# A helical minibinder on a polyketide cyclase family protein

The surface we are looking at is mostly hydrophobic: a leucine-rich helical stretch, flanked by loops bearing phenylalanines and prolines, with a few strand residues alongside. It belongs to a protein, or perhaps one domain, of the polyketide cyclase/dehydrase and lipid transport family.

Target sequence: MVVYFECITKTSTPREEMFDRARNIDTHRASMAKSREEAIAGTTTGLITLGEEVTWRAWHFGVPLRMTNRITAMQAPEYFIDEQVRGPFKTFRNVHEFTADHTGCTMIDRIEFQAPFGLLGQLAEKLVLTKYLRKLIEERNRHLALVIAADT

Starting binder: PSELAALLAEILREAEELAEESGDDDDEDVEETRAFLEKFVERVGGSGDVSLAAVASLSPSEFRSAAGDDDGDSSELAFMLSMLLHYIERRQQQ

Modelled complex:
Amino acid sequence: MVVYFECITKTSTPREEMFDRARNIDTHRASMAKSREEAIAGTTTGLITLGEEVTWRAWHFGVPLRMTNRITAMQAPEYFIDEQVRGPFKTFRNVHEFTADHTGCTMIDRIEFQAPFGLLGQLAEKLVLTKYLRKLIEERNRHLALVIAADT
Amino acid sequence: PSELAALLAEILREAEELAEESGDDDDEDVEETRAFLEKFVERVGGSGDVSLAAVASLSPSEFRSAAGDDDGDSSELAFMLSMLLHYIERRQQQ
């Protein structure tokens, strides 16, 4: 069964800048220090773009995991889509949408995922995994929203 | 029966309840999941005292051996079982 949820992040950062932050491999690595995320293959620094992949290695619940994501759609600065090509999920897709407003930008992450291993996976989705993923994405997005604009 | 065997049996019971609640005709998936969990519970809990900490420290190959699975998918399975065991343990300690 596919699980769907959204994360909404409001920021004073302009849409074009948030769009680039959200696809910046270096910023993602910095935002996920607790899980010791490392980009180990593909586009491992800078801005990832349409058709490119990145492979992450991270630690969750004491287990090292690898996940390869690909950018499958991009229309700058409005949206981009990343999807798991290989990793711990049966399926994983995140649609990143960016809307400019009078105070900055609203970023919406629309996540669809499915755990492997049949009913055991469905139990994991219901009891733990959905809440855990939401928390991880919200923490990443909070970090992105707080990056200091002094770099302009 | 160890604390771990009790936690794994709880996971099995909740998986069976989920299958009943869904009303789906996935009998083959239910039987496969039940057989896997029952075998895993027996191997881990039936041979002696096993703690949750000891299971959380198992290598991928040790998990595969306990699960009876020789494929290369053990890290994802270990992740899922570790996640579920931690959740059930915390819930029972509240």

The binder's fifth helix lies across this patch, from target Pro88 and Phe117 to Leu127 and Val128. Its first and second helices cover target Leu119, Leu120 and Leu123. Every structure here is a prediction, and every effect on binding is computed from those models rather than measured.

Each step changes the binder and is compared with the working design, the best one so far.

## The fifth helix and its neighbours

We begin with Ser75→Pro, and the modelled interface improves. Like serine, proline only grazes target Val63, Pro64 and Leu65, so contacts do not explain the gain. Proline may steady the beginning of the helix. We keep it.

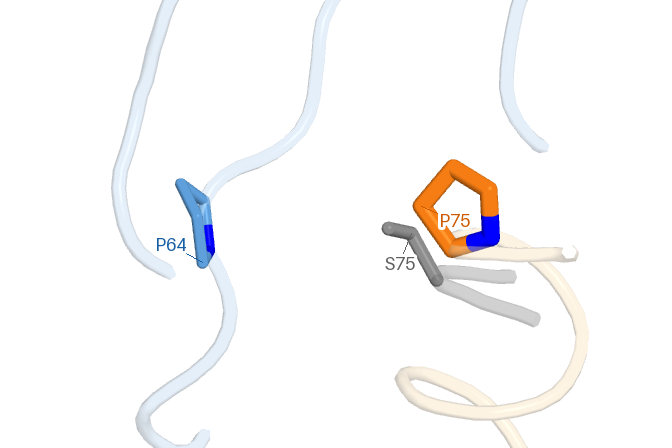
Ser75→Pro beside target Pro64, with the old side chain gray, the new one orange and target residues blue, as in all close-ups. In every panel, a dashed line is a polar contact in that particular model; the description keeps to bonds found in a majority of the models.

Next come Phe79→Leu and Met80→Phe, and predicted affinity falls sharply. Leucine retains target Phe61 and Leu65 but loses His60, Pro88 and Leu129. The new phenylalanine keeps target Ala124 and trades Ala115 and Pro116 for Phe117. Moving the ring one position along probably spoils the fit, though either change could be responsible.

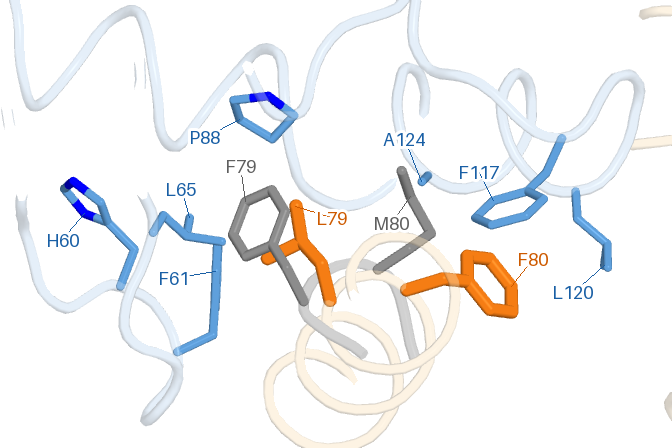
Phe79→Leu and Met80→Phe among target His60, Phe61, Leu65, Pro88, Phe117 and Ala124.

With Leu18→Asn and Met83→Ile, the design comes out behind in the prediction. Isoleucine preserves methionine's contacts with target Phe61, Val128 and Leu129. The polar asparagine, however, lets go of target Leu119, Gln122 and Leu123, and binder Glu21 loses its salt bridge to target Lys126. That makes position 18 the likelier culprit.

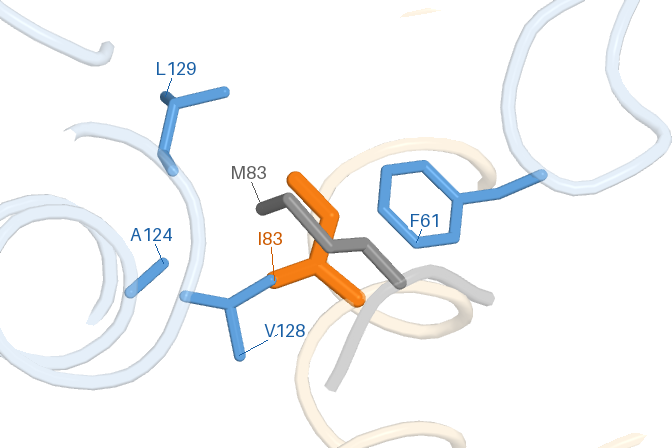
Met83→Ile near target Phe61, Ala124, Val128 and Leu129.

Pairing Leu77→Phe with Leu81→Val makes the modelled interaction weaker. The ring meets only target Phe117, as leucine did, while the shorter valine loses a faint touch on target Leu120. The whole binder shifts and the Glu21 salt bridge breaks, suggesting that this pair seats less well.

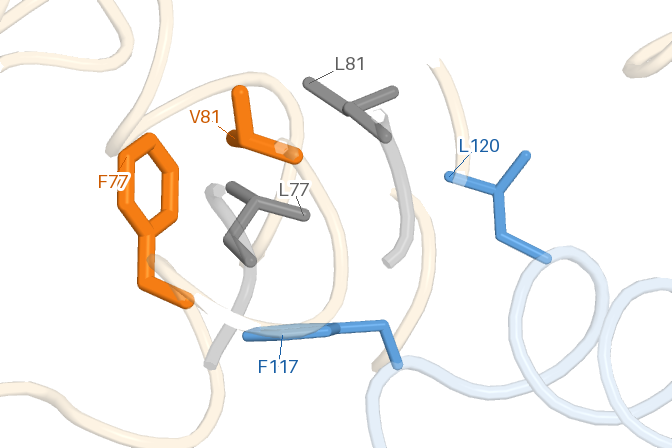
Leu77→Phe and Leu81→Val with target Phe117 and Leu120.

For Ser22→Leu and Leu77→Met, predicted affinity rises. Leu22 brushes target Gln122, where serine had no steady partner. Methionine, longer and more flexible than leucine, reaches target Leu120 as well as Phe117. Either addition might help, and both enter the working design.

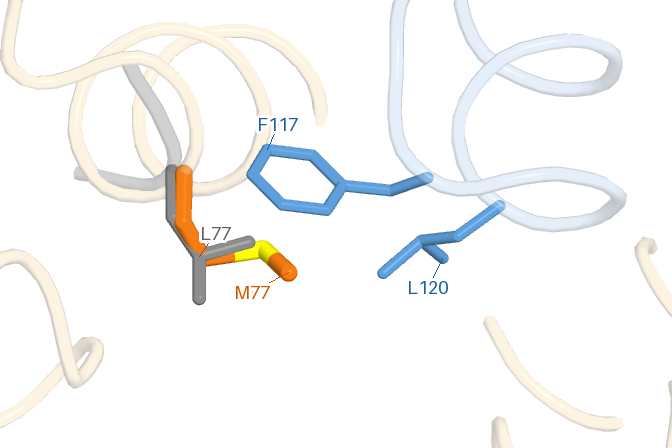
Leu77→Met with target Phe117 and Leu120.

Thr33→Val and Met80→Ile together are predicted to be beneficial. Valine replaces threonine's hydroxyl with a methyl, and a marginal contact with target Leu119 and Leu120 becomes proper packing. At 80, methionine was by now resting only against target Ala124; isoleucine adds Phe117 and Leu120. Both plausibly suit this greasy surface, and both stay.

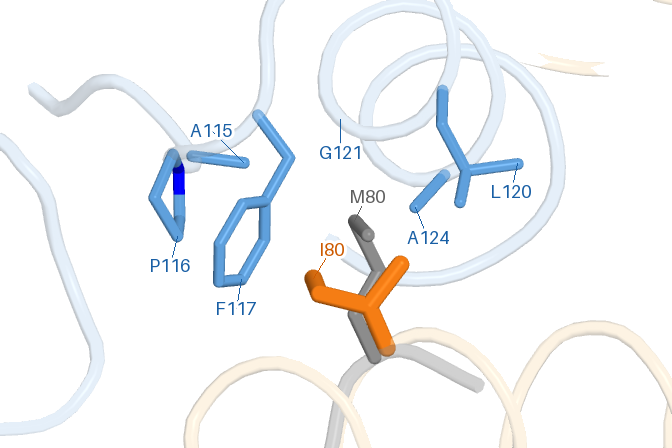
Met80→Ile among target Pro116, Phe117, Leu120 and Ala124.

## Around target Phe61 and Leu119

Now take Asp71→Pro with Met83→Ala: the modelled interface deteriorates. Position 71, in a loop, has no stable target contact before or after. Alanine keeps target Phe61 but falls short of Val128 and Leu129. This step alone cannot separate lost packing from an altered loop.

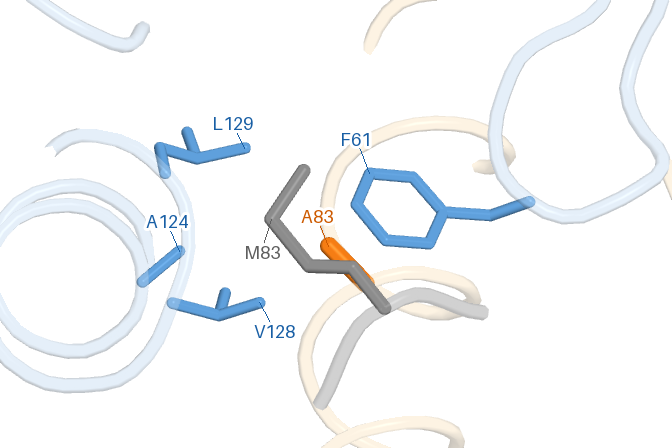
Met83→Ala facing target Phe61, Val128 and Leu129.

Pro60→Gln and Phe79→Tyr are predicted to be deleterious. Position 60 stays peripheral, skimming target Trp59 and Pro64 instead of Gly62. Tyrosine holds target Phe61, Leu65 and Pro88 but loses His60 and Leu129. Its hydroxyl may be awkward here, although removing the proline could also matter.

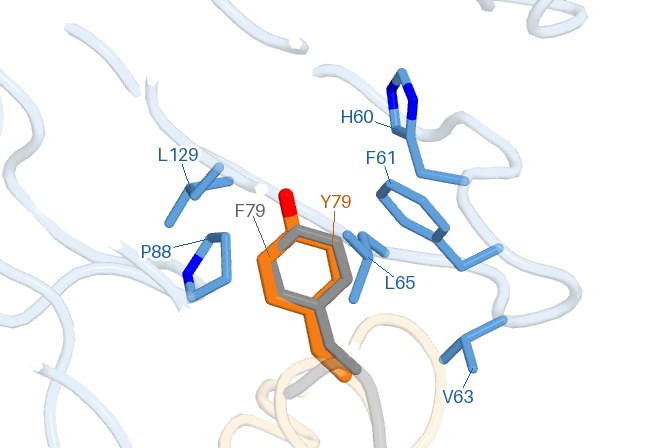
Phe79→Tyr among target His60, Phe61, Leu65, Pro88 and Leu129.

When we make Ala15→Leu and Ala78→Pro, predicted affinity falls. Leucine adds target Leu123 to its contact with Leu119, but binder Ala19, Asp29 and Val33 all lose Leu119, perhaps crowded away. Proline gives up alanine's contact with target Val63 and may strain the helix.

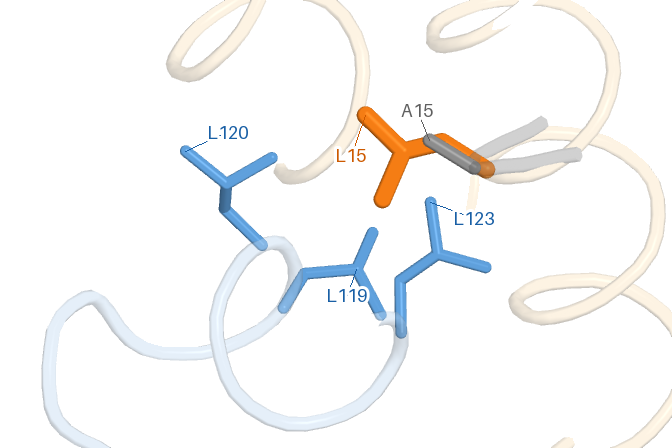
Ala15→Leu beside target Leu119, Leu120 and Leu123.

Met83→Ala on its own is predicted to be neutral. This time alanine touches target Phe61 and Val128, losing Leu129, while binder Phe79 swaps target His60 for Phe89. So methionine's length appears dispensable, and the earlier setback probably involved Asp71→Pro, alone or in combination. With no gain, Met83 remains.

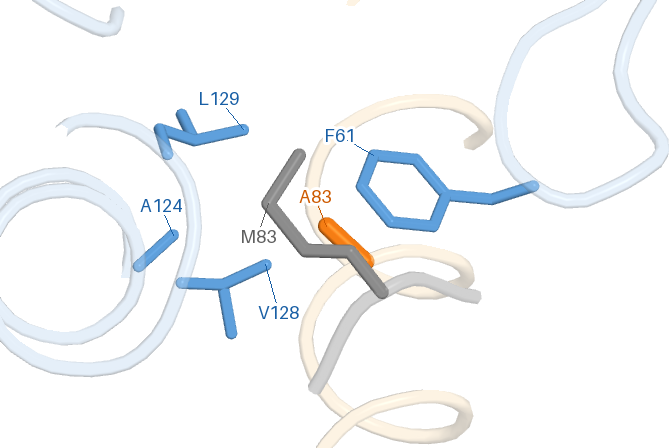
Met83→Ala with target Phe61, Ala124, Val128 and Leu129.

## Along the target's helical stretch

Leu18→Trp with Leu84→Phe comes out far behind in the prediction. Previously, Leu18 lay against target Leu119, Gln122 and Leu123, and Leu84 against target Leu120, Leu123 and Ala124. Now the binder cannot be placed reliably, so we have no new contacts to read. Larger rings may overfill the space around target Leu123.

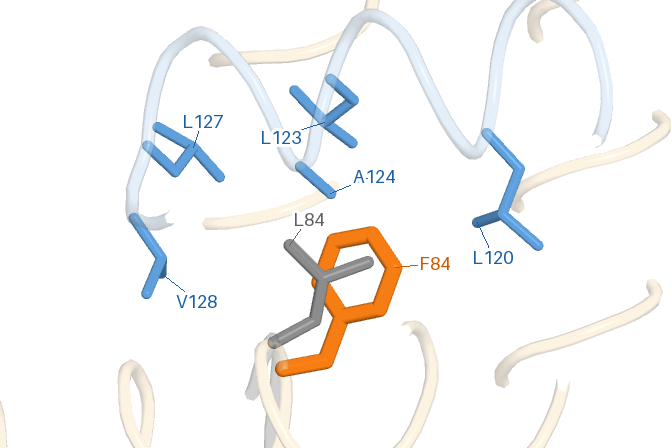
Leu84→Phe with target Leu120, Leu123 and Ala124.

Asp29→Glu leaves predicted affinity about level. Both acids lean on target Leu119, and the extra methylene finds no new partner. We stay with aspartate.

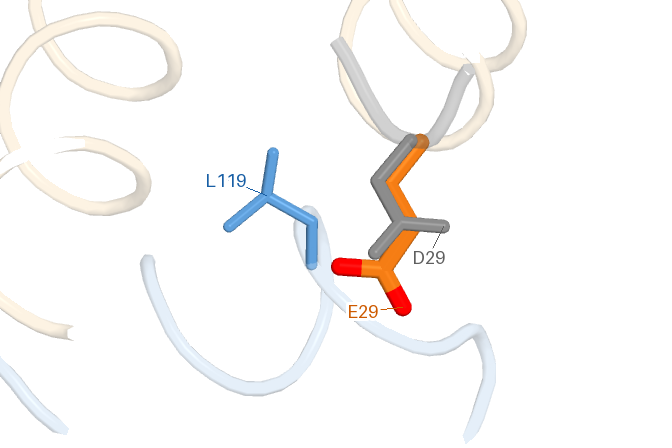
Asp29→Glu next to target Leu119.

After Met77→Leu and Tyr87→His, the modelled interaction is much the same. Leucine keeps target Phe117 and loses Leu120, which binder Leu81 picks up. Histidine covers target Leu127 and Val128 just as tyrosine did, so a smaller ring seems adequate. Neither change is adopted.

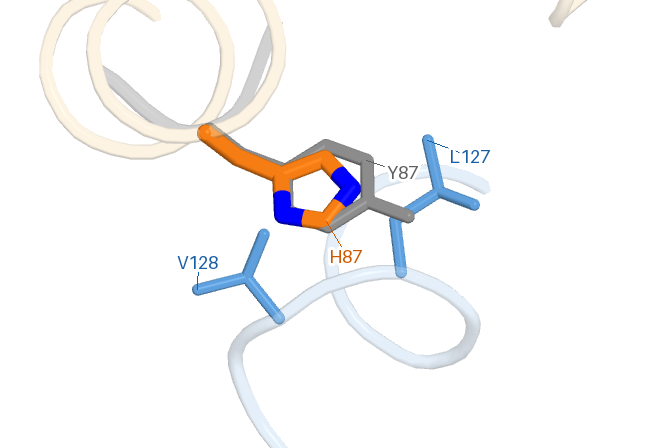
Tyr87→His against target Leu127 and Val128.

Combine Met83→Lys with His86→Ser, and the modelled interface deteriorates greatly. Lysine still meets target Phe61 and Val128, exchanging Leu129 for Tyr132, while serine loses histidine's contact with target Phe61. Since alanine was tolerated at 83, the likely problems are a charge among hydrophobic groups, the missing ring at 86, or both.

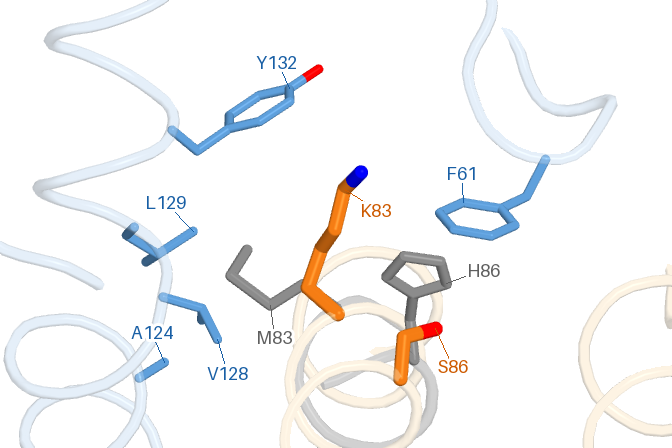
Met83→Lys and His86→Ser near target Phe61, Val128, Leu129 and Tyr132.

## The loops and the rim

Met77→Leu and Ile80→Leu come out about even in the prediction. Both positions keep target Phe117 and release Leu120, and position 80 also trades target Ala124 for Pro116. This region seems to accept several aliphatic shapes. The working design is unchanged.

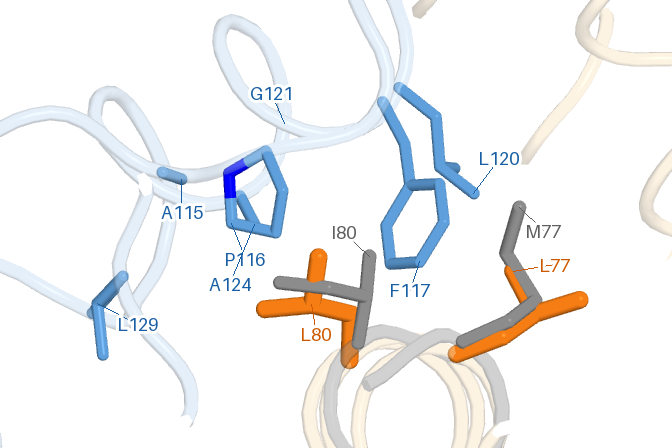
Met77→Leu and Ile80→Leu with target Pro116, Phe117, Leu120 and Ala124.

With Glu76→Arg and Ala78→Arg, the modelled interaction gets stronger. Arg76 retains glutamate's contacts with target Pro88 and Phe117, adds Pro116, and hydrogen-bonds to the backbone of target Phe89. Arginine suits such a rim, offering a long stem for packing and a tip that donates hydrogen bonds. Arg78 meets target Val63, as alanine did. The contacts point to Arg76, but neither change is tested alone. We keep both.

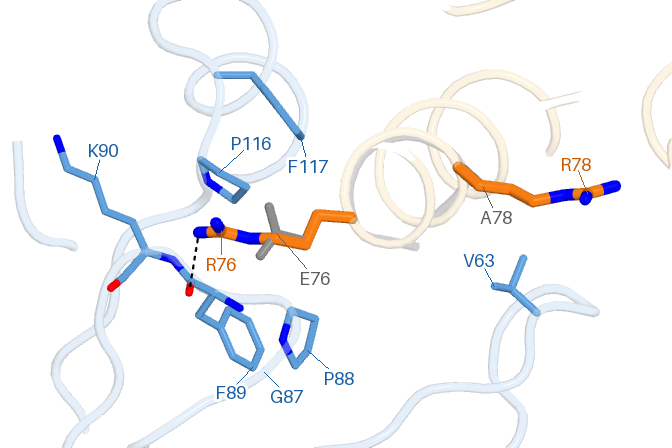
Glu76→Arg and Ala78→Arg near target Val63, Pro88, Phe89, Pro116 and Phe117.

Under His86→Ile and Tyr87→Lys, predicted affinity falls steeply. The old rings covered target Phe61 and the Leu127–Val128 pair, respectively. Without them, the model finds no dependable binding position. Losing the flat surfaces or adding a charge could be to blame.

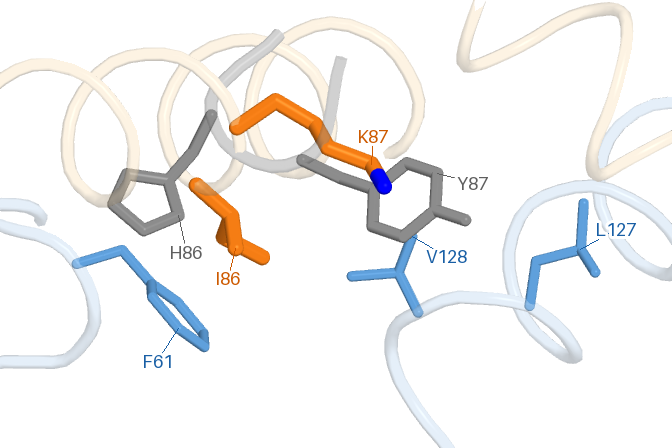
His86→Ile and Tyr87→Lys with target Phe61, Leu127 and Val128.

Val50→Thr and Asp73→Glu prove deleterious in the prediction. Loop position 50 stays clear of the target, and glutamate touches target Phe117 as aspartate did. Binder Arg76 gains a hydrogen bond to the backbone of target Gly87, while binder Met83 loses target Ala124. These small shifts offer no clear explanation, and we keep neither change.

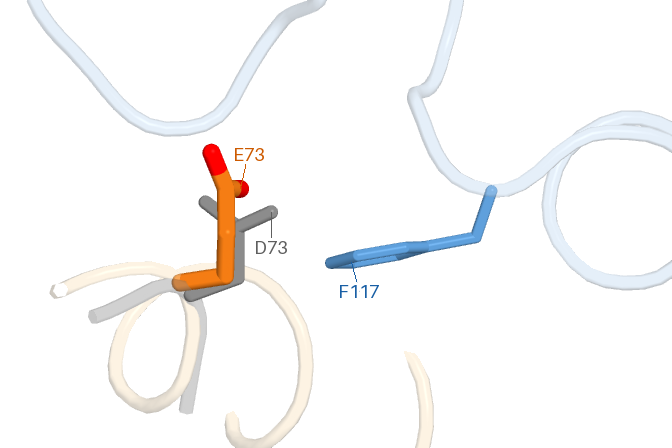
Asp73→Glu beside target Phe117.

## What this surface asks for

The best design overall carries Ser22→Leu, Thr33→Val, Ser75→Pro, Glu76→Arg, Leu77→Met, Ala78→Arg and Met80→Ile. It comes out far ahead of the start in the prediction, with a confidently modelled interface.

Final binder: PSELAALLAEILREAEELAEELGDDDDEDVEEVRAFLEKFVERVGGSGDVSLAAVASLSPSEFRSAAGDDDGDSPRMRFILSMLLHYIERRQQQ

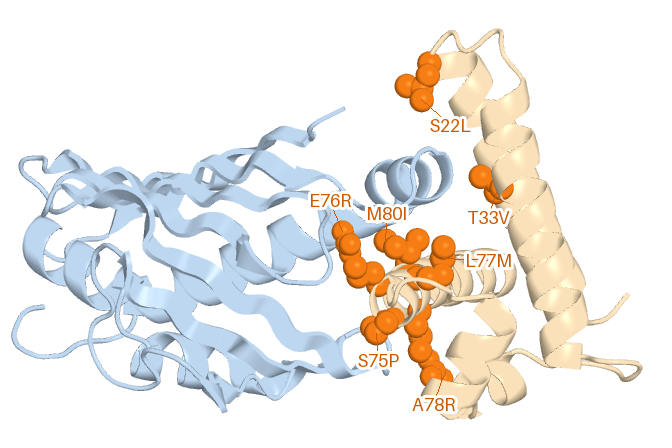
The final complex, with the target pale blue, the binder pale orange and side chains that differ from the start as orange spheres.

The predictions favor a hydrophobic core on the binder's fifth helix: phenylalanine at 79 against target Phe61, Leu65, Pro88 and Leu129, and aliphatic residues at 77, 80 and 84 over target Phe117, Leu120 and Ala124. Binder Leu18 and Val33 extend this cover across target Leu119 and Leu123. Position 83 tolerates methionine or alanine.

At the edges, they favor proline at binder position 75, arginines at 76 and 78, with Arg76 reaching the target's backbone, and rings at 86 and 87. Binder Glu21 keeps its salt bridge to target Lys126.

What they disfavor comes from paired changes, so treat it as provisional: aromatic bulk at binder positions 18, 77, 80 or 84, asparagine at 18, leucine or tyrosine at 79, proline at 71 or 78, lysine at 83 or 87, and loss of the ring at 86.